Nanobody variants against a clostridial YlxP-like protein

A phenylalanine on a strand of the YlxP-like protein from Clostridia offers its aromatic ring to several residues of a nanobody. Nearby lie a helix bearing glutamates and loops bearing arginines. Every complex structure here is predicted, and every effect on binding is computed from those structures rather than measured.

Target sequence: MNVGILKVEIYLGDTFSLKDKRSVVKSVIERLKGKLNLSVAEVERQDDLRFAVIGISCVSSSKTHADSQLESALNFLEEDGRFFVQNIEREVFSF

Starting nanobody: QVQLVETGGGLVQPGGSLRLSCTASGFTFSLNAMNWVRQAPGKGLEWLSSIFPRGGKALYADSVKGRFTISRDNAKNTLYLQMNSLQPDDTAVYFCAKLKLVPDGEGIEYWGQGTQVTVSS

This is the structural model for those sequences.
């Protein structure tokens, strides 16, 4: 059993309201869940207008497939255009 | 220990080109956004460009947009700045930087010793 985990810190900019941040983050989470079938949540900095931290996980019988799912999530985030990807934490565990 | 080492500076005529390199160690380069900043004589630091951890997208200051290109090679832990159409106002020490983008943060978490670029006839 292989578990992929990904934590991505994004910078949204200085002009967001909390409502606008929540709308963008909700959109990102719903699209990652729906299009990529991943487990996704905002995990840190929920009250910070300029930042969000998105946590992502997947489970697979293949380490290569788990890694590929994380790669797809990163591509999705980097192509979004509404924010700057600042930091990534990434691992795949075998059990 | 984090180390950032800039190279490729020098003397160039107006309209000329230079390519700067920055070799990184002591942290996971491919997981971090990277930046170029410069400091002209007697002036403060000026942010020039940032690049996403995986190199897919970049941001530029208006003063260099269209003339400078940031890139990275994560297999070599190296950041690049291609500088074209250089002008005397581009004369500065150029720094590779890992920025600390916290709310109201200082900006720069780590930086190198810099490389001098001089644009003069």
């Amino acid at each position: 059993m292989n578990v992929g985990i990904l934590k991505v810190e994004i910078y949204l900019g200085d002009t967001f309201s909390l409502k606008d941040k929540r709308s963008v983050v909700k959109s990102v989470i719903e699209r990652l869940k729906g299009k990529l079938n991943l487990s996704v949540a905002e995990v840190e900095r929920q009250d910070d207008l300029r930042f969000a931290v998105i946590g992502i996980s997947c489970v697979s019988s293949s380490k290569t497939h788990a890694d590929s799912q994380l790669e797809s999530a990163l591509n999705f985030l980097e192509e979004d255009g509404r924010f700057f990807v600042q930091n990534i934490e990434r691992e795949v565990f075998s059990f | 220990q984090v180390q950032l080492v800039e190279t490729g500076g020098g003397l160039v005529q107006p309209g000329g080109s230079l390519r700067l390199s920055c070799t990184a160690s002591g942290f996971t380069f491919s997981l971090n956004a990277m930046n170029w900043v410069r400091q002209a004589p007697g002036k403060g630091l000026e942010w020039l460009s940032s690049i996403f951890p995986r190199g897919g997208k970049a941001l530029y200051a208006d003063s260099v947009k269209g003339r400078f290109t940031i890139s990275r090679d994560n297999a070599k832990n190296t950041l690049y700045l291609q500088m074209n159409s250089l002008q005397p106002d581009d004369t500065a020490v150029y720094f590779c930087a890992k920025l600390k983008l916290v709310p109201d943060g200082e900006g720069i978490e780590y930086w190198g010793q810099g490389t001098q670029v001089t644009v003069s006839s």

Numbering runs sequentially along each chain, without an antibody scheme, and mutations are always in the binder. The phenylalanine is target F84, initially contacted by binder A33, S50, F52 and L59. Binder L31 and A33 pair their backbones with target I88 and Q86. The starting design is the first running best.

Is F52W+R54K, in CDR2, predicted to be favourable or unfavourable for binding? Unfavourable. Originally, binder F52 rests against target E78, F84 and V85, while binder R54 forms salt bridges to target E71 and E78, hydrogen-bonds to N75 and lies against L74. The variant has no reliable pose, and this pair alone cannot show which mutation is responsible.

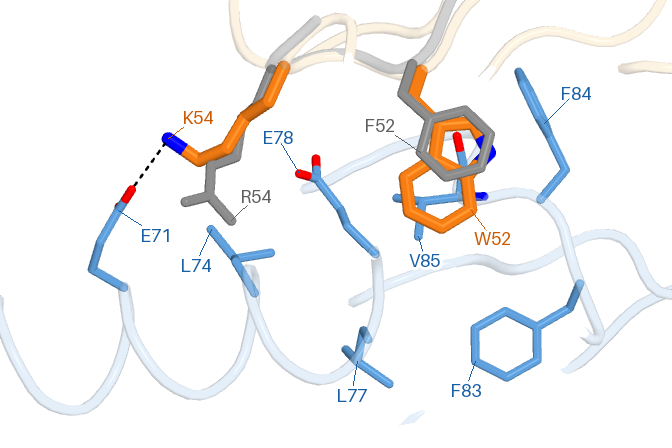
F52W+R54K near target E71, E78 and F84, with old side chains in gray, new ones in orange and target residues in blue. Dashes in these pictures mark polar contacts in a single prediction; some don't hold up in repeat predictions, and the text doesn't count them.

Is the computed effect of R54K alone on affinity positive, negative or null? Negative. The complex is again too uncertain to read new contacts. Lysine keeps the charge, so the target helix probably suits arginine's longer reach and its several hydrogen-bond donors.

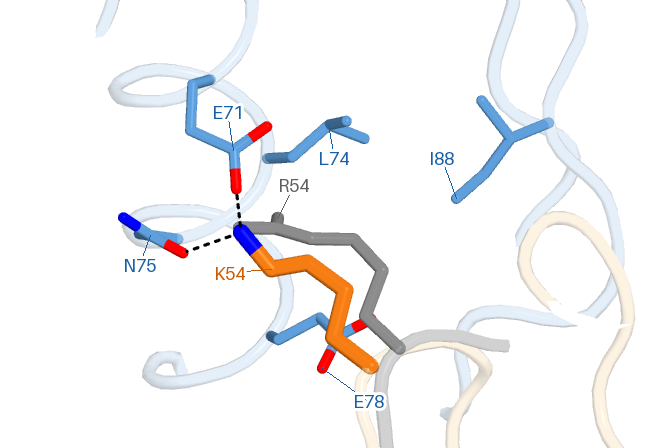
R54K beside target E71, L74, N75 and E78.

Does R54S rank better, worse or tied in the predictions? Worse. No dependable pose emerges. Serine is short and neutral, and presumably cannot replace arginine's links to the target's glutamates.

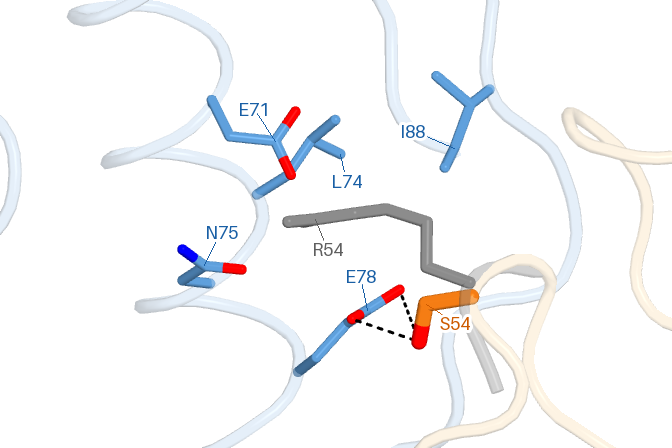
R54S beside target E71, L74, N75 and E78.

Relative to the running best, is P103D, in CDR3, modelled as a tighter or a looser binder? Neither; predicted affinity is about the same. Proline only grazes target R45, D48 and R50. Aspartate makes a backbone hydrogen bond to target R50 but no salt bridge, and the starting design stays.

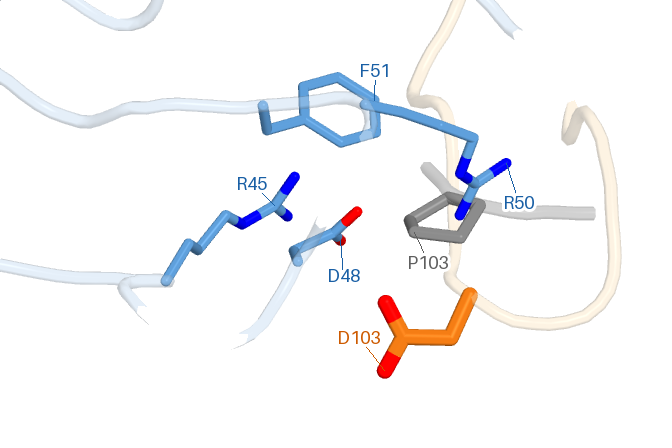
P103D near target R45, D48 and R50.

Is F52K+P103Y expected to favour or disfavour binding? Neither; it looks neutral and is not kept. Binder K52 gains a salt bridge to target E78 and a hydrogen bond to its backbone, but leaves target V85. Binder Y103 settles against target Y11. Elsewhere, new contacts to target Q86 accompany the loss of binder N32's hydrogen bond to target N87, so gains and losses may cancel.

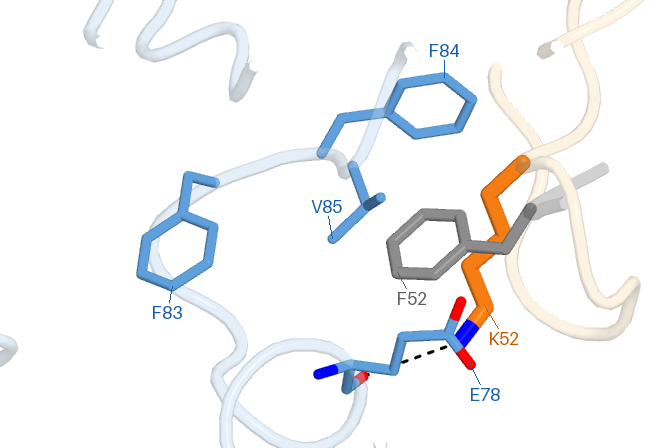
F52K beside target E78, F84 and V85.

Is the predicted effect of L31Y, in CDR1, positive, negative or null? Positive, and L31Y is carried forward. Leucine's packing is limited to target I88. Tyrosine preserves that and the backbone hydrogen bonds to target N87 and I88, extends across E89 and R90, and hydrogen-bonds to the R90 backbone. The longer aromatic side chain probably helps by covering more of the strand.

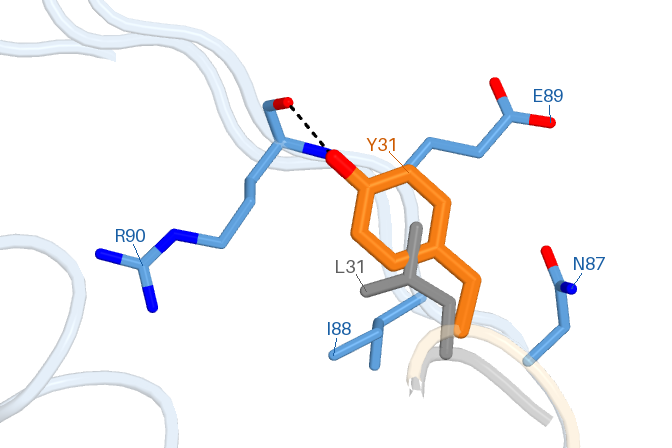
L31Y along target N87, I88, E89 and R90.

Does K57Y, in CDR2, compute as better, worse or a tie? A tie, so lysine stays. It only skims target E78, E79 and G81 at this stage, whereas tyrosine lies against E78 and E79. A ring on this acidic surface apparently adds little.

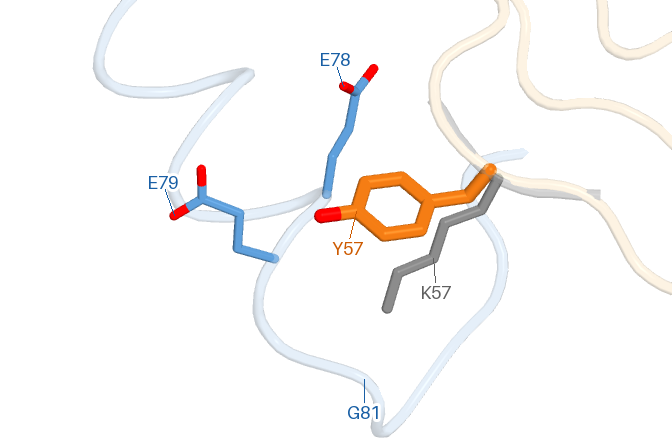
K57Y near target E78, E79 and G81.

Is R54K+L101I predicted to bind more tightly or more loosely than the running best? More loosely. Binder K54 retains the links to target E71 and N75 but loses the E78 salt bridge. In CDR3, I101 still touches target Y11 but gives up leucine's contact with F84 and backbone hydrogen bond to Q86. R54K is unfavourable alone in the starting design, while the share of L101I is unknown.

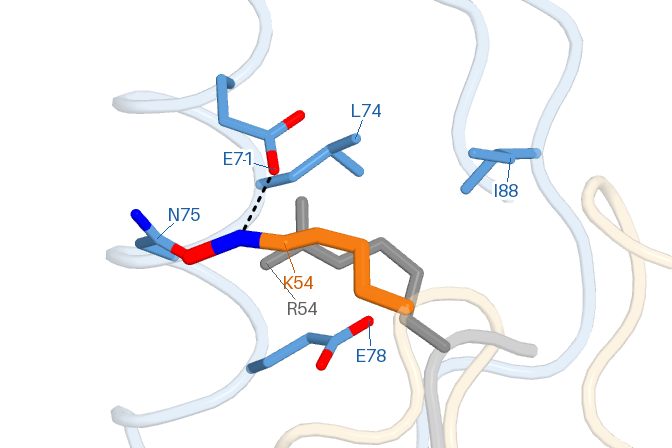
R54K among target E71, N75, E78 and I88.

Is S50H, in CDR2, favourable or unfavourable for modelled binding? Unfavourable. Serine sits against target F84, whereas histidine merely brushes target V85, and binder A33 loses its F84 contact too. The imidazole may be too bulky for the space beside the target's ring.

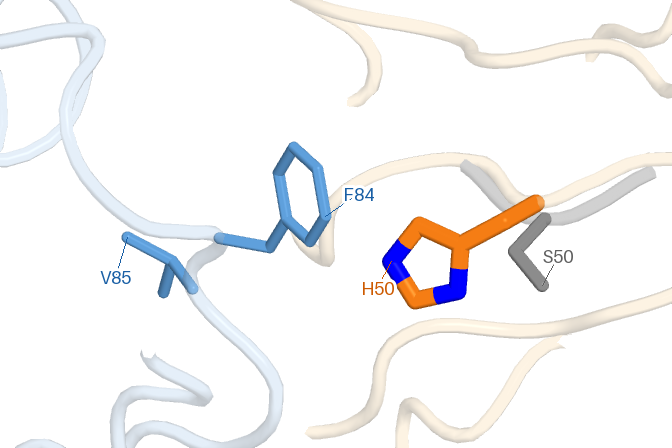
S50H next to target F84 and V85.

Is the expected effect of I51Y+R54N on affinity positive, negative or null? Strongly negative. Binder I51, in CDR2, has only marginal contact with target F84, and the variant cannot be placed with confidence. Asparagine lacks arginine's charge and reach, a likely cost, although the tyrosine may also contribute.

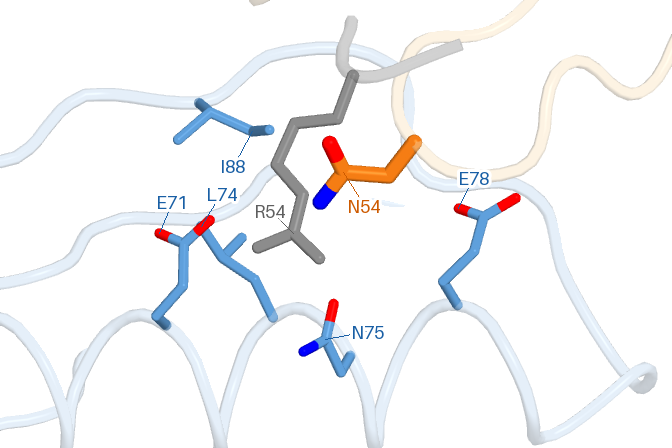
R54N beside target E71, L74, N75 and E78.

Which fits the prediction for Y31R+R54A: better, worse or tie? Worse, by a large margin. The pair removes both the ring lying along the target strand and the arginine holding the target helix. With no trustworthy pose, new contacts are unknown, and the loss cannot be divided between the mutations.

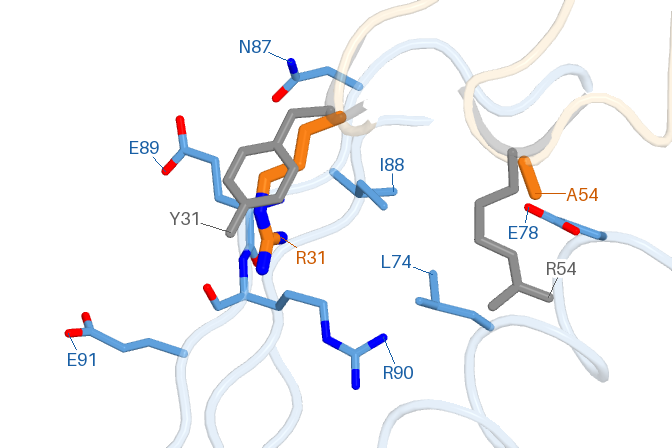
Y31R+R54A laid onto the earlier design's pose, near target L74, E78, I88 and R90.

Relative to the running best, is L101D a tighter or a looser binder in the model? Tighter, and it joins L31Y. Leucine contacts target Y11 and F84. Aspartate instead forms a salt bridge with target R45, rests on target F51 and hydrogen-bonds to Q86. These interactions seem to outweigh its closeness to the negative charge of target E9.

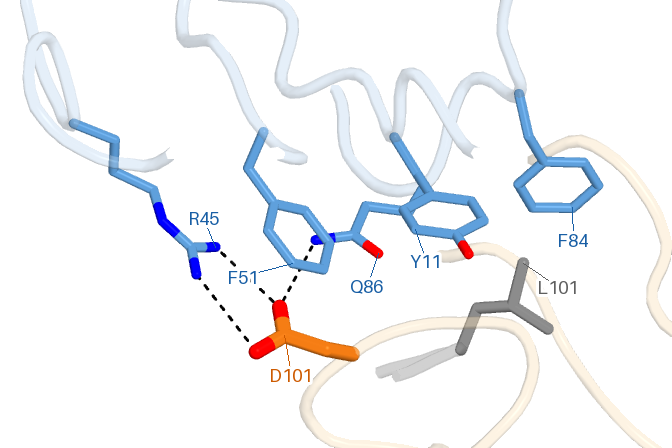
L101D among target Y11, R45, F51, F84 and Q86.

Is F52S predicted to be favourable or unfavourable for binding? Favourable, and it is kept. Serine retains contact with target F84, gives up V85 and hydrogen-bonds to E78. Binder K57 now lies on target F84 and bonds to the backbones of G81 and F83. Removing the bulky ring plausibly lets CDR2 settle differently, which repays the loss of binder R54's salt bridge to target E78 and binder Y31's hydrogen bond to target R90.

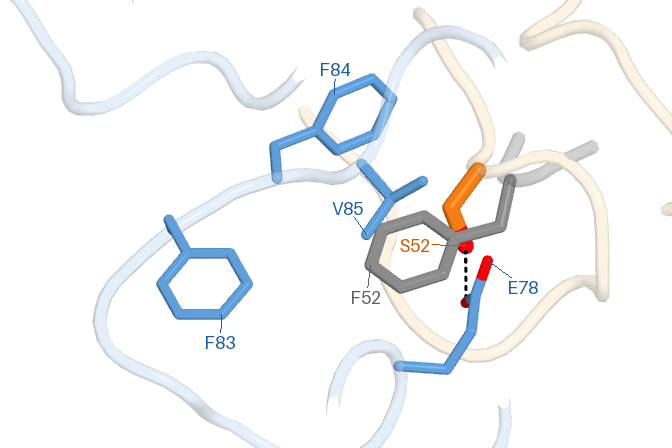
F52S beside target E78, F83, F84 and V85.

Is the computed effect of Y31F+K57P positive, negative or null? About null, so neither is retained. Binder F31 covers target I88, E89 and R90, suggesting that the ring matters more than the hydroxyl. Proline loses lysine's bonds to the target backbone, and target E78 trades its hydrogen bond with binder S52 for a salt bridge with binder R54. These changes may offset one another.

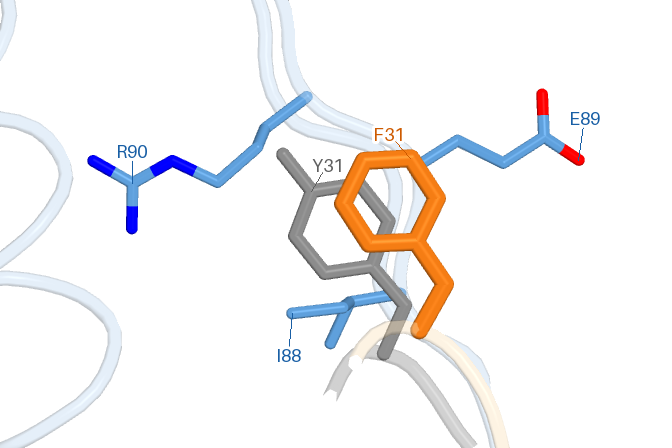
Y31F along target I88, E89 and R90.

Does I51F come out better, worse or tied in the predictions? Tied, and isoleucine stays. Either side chain hardly reaches target F84. Binder G56 gains a backbone hydrogen bond to target E78 while binder K57 loses its bond to target F83, apparently an even exchange.

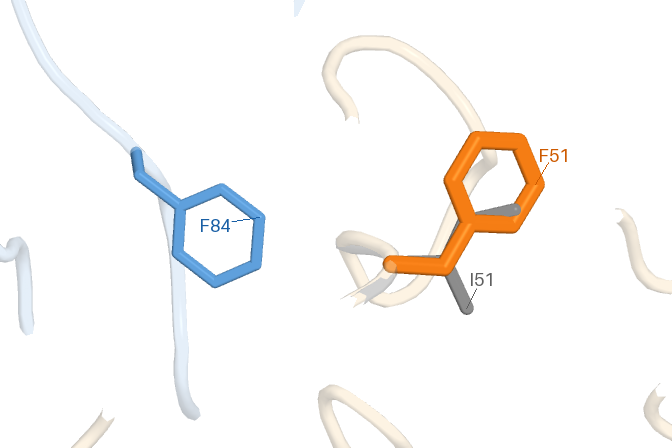
Binder mutation I51F near target F84.

Is D101G expected to bind more tightly or more loosely than the running best? Far more loosely. Glycine loses the salt bridge to target R45 and the hydrogen bond to Q86, and scarcely meets target F51. Binder L59 and V102 also leave target Y11. Besides removing a useful side chain, glycine may make CDR3 too flexible.

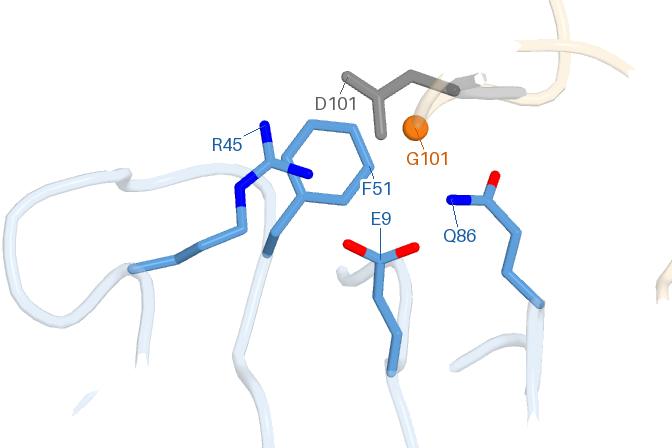
D101G near target E9, R45, F51 and Q86.

Is S52A+G105V favourable or unfavourable for predicted binding? Favourable, and both enter the running best. Alanine keeps the contact with target F84 but cannot form serine's hydrogen bond to E78, which regains its salt bridge with binder R54. Binder V105, in CDR3, makes no consistent target contact, so any effect it has is probably indirect. Neither mutation is tested alone, so the credit belongs to the pair.

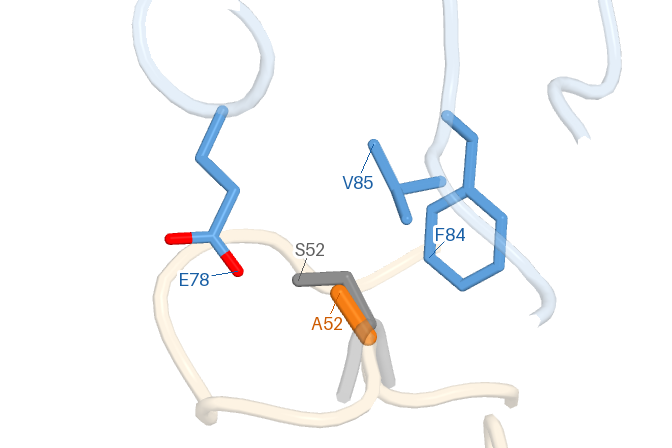
S52A beside target E78, F84 and V85.

Is the modelled effect of D101E on affinity positive, negative or null? Negative. Glutamate keeps the salt bridge to target R45 and adds one to R50, but loses the hydrogen bond to Q86 and approaches the like charge of target D48. Placement of the carboxylate seems to matter more than an extra salt bridge.

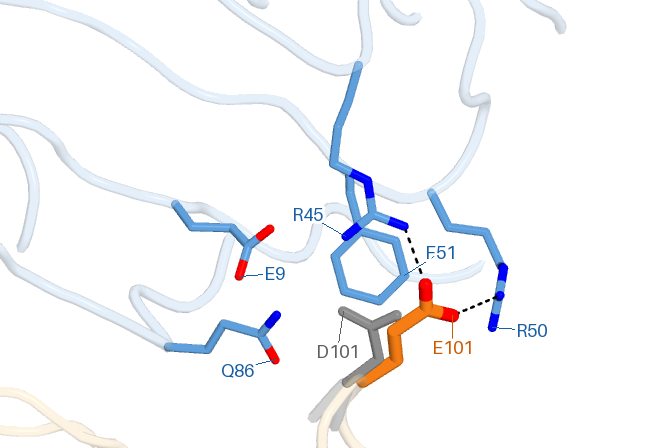
D101E among target E9, R45, R50, F51 and Q86.

Is V102I, in CDR3, predicted to be better, worse or a tie? A tie, so valine stays. Both residues contact target F84 and make a backbone hydrogen bond to Q86. Isoleucine also reaches target Y11, and binder K100 gains a backbone bond to target Q86. The contacts do not explain why these additions bring no clear gain.

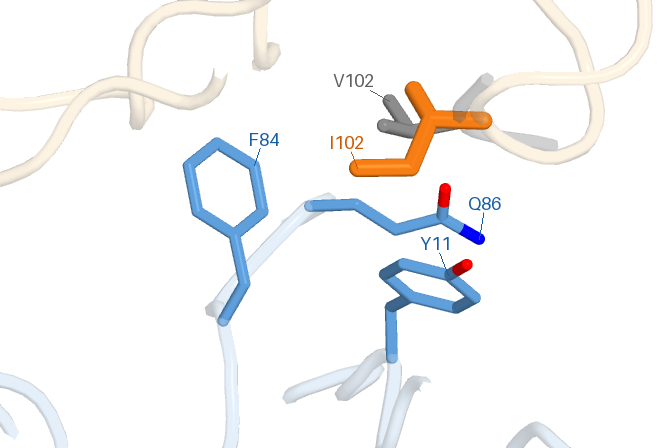
V102I near target Y11, F84 and Q86.

The best design overall is L31Y+F52A+L101D+G105V relative to the start. It ranks far above the starting design in predicted binding, and its interface is modelled with confidence.

Its sequence is: QVQLVETGGGLVQPGGSLRLSCTASGFTFSYNAMNWVRQAPGKGLEWLSSIAPRGGKALYADSVKGRFTISRDNAKNTLYLQMNSLQPDDTAVYFCAKLKDVPDVEGIEYWGQGTQVTVSS

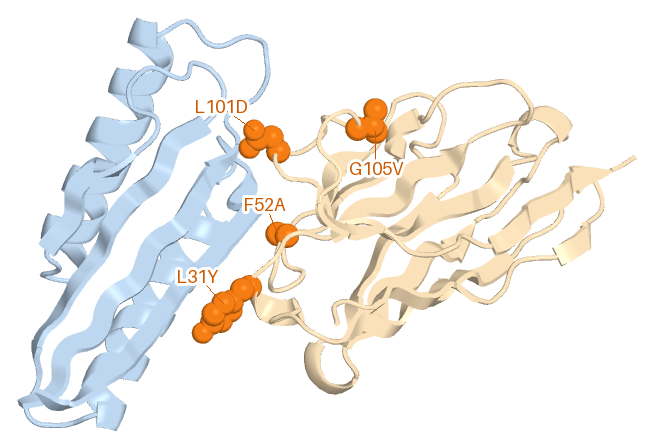
The whole final complex, with the target in pale blue, the binder in pale orange and side chains that differ from the start as orange spheres.

The predictions favour a binder that pairs its CDR1 backbone with target Q86 and I88 and lays an aromatic residue at position 31 across target I88 to R90. They favour arginine at binder position 54, facing target E71, N75 and E78, and aspartate at 101, between target R45, F51 and Q86. Around target F84 they favour small residues at binder positions 50 and 52, with binder A33, K57, L59 and V102 completing the packing.

The changes to avoid are replacing binder R54, even with lysine, putting a bulky residue such as histidine at 50, and lengthening or removing the side chain of D101. The substitutions I51F, K57Y, V102I and P103D leave predicted binding about level, so added bulk or an extra contact is not in itself a reason to expect a tighter binder.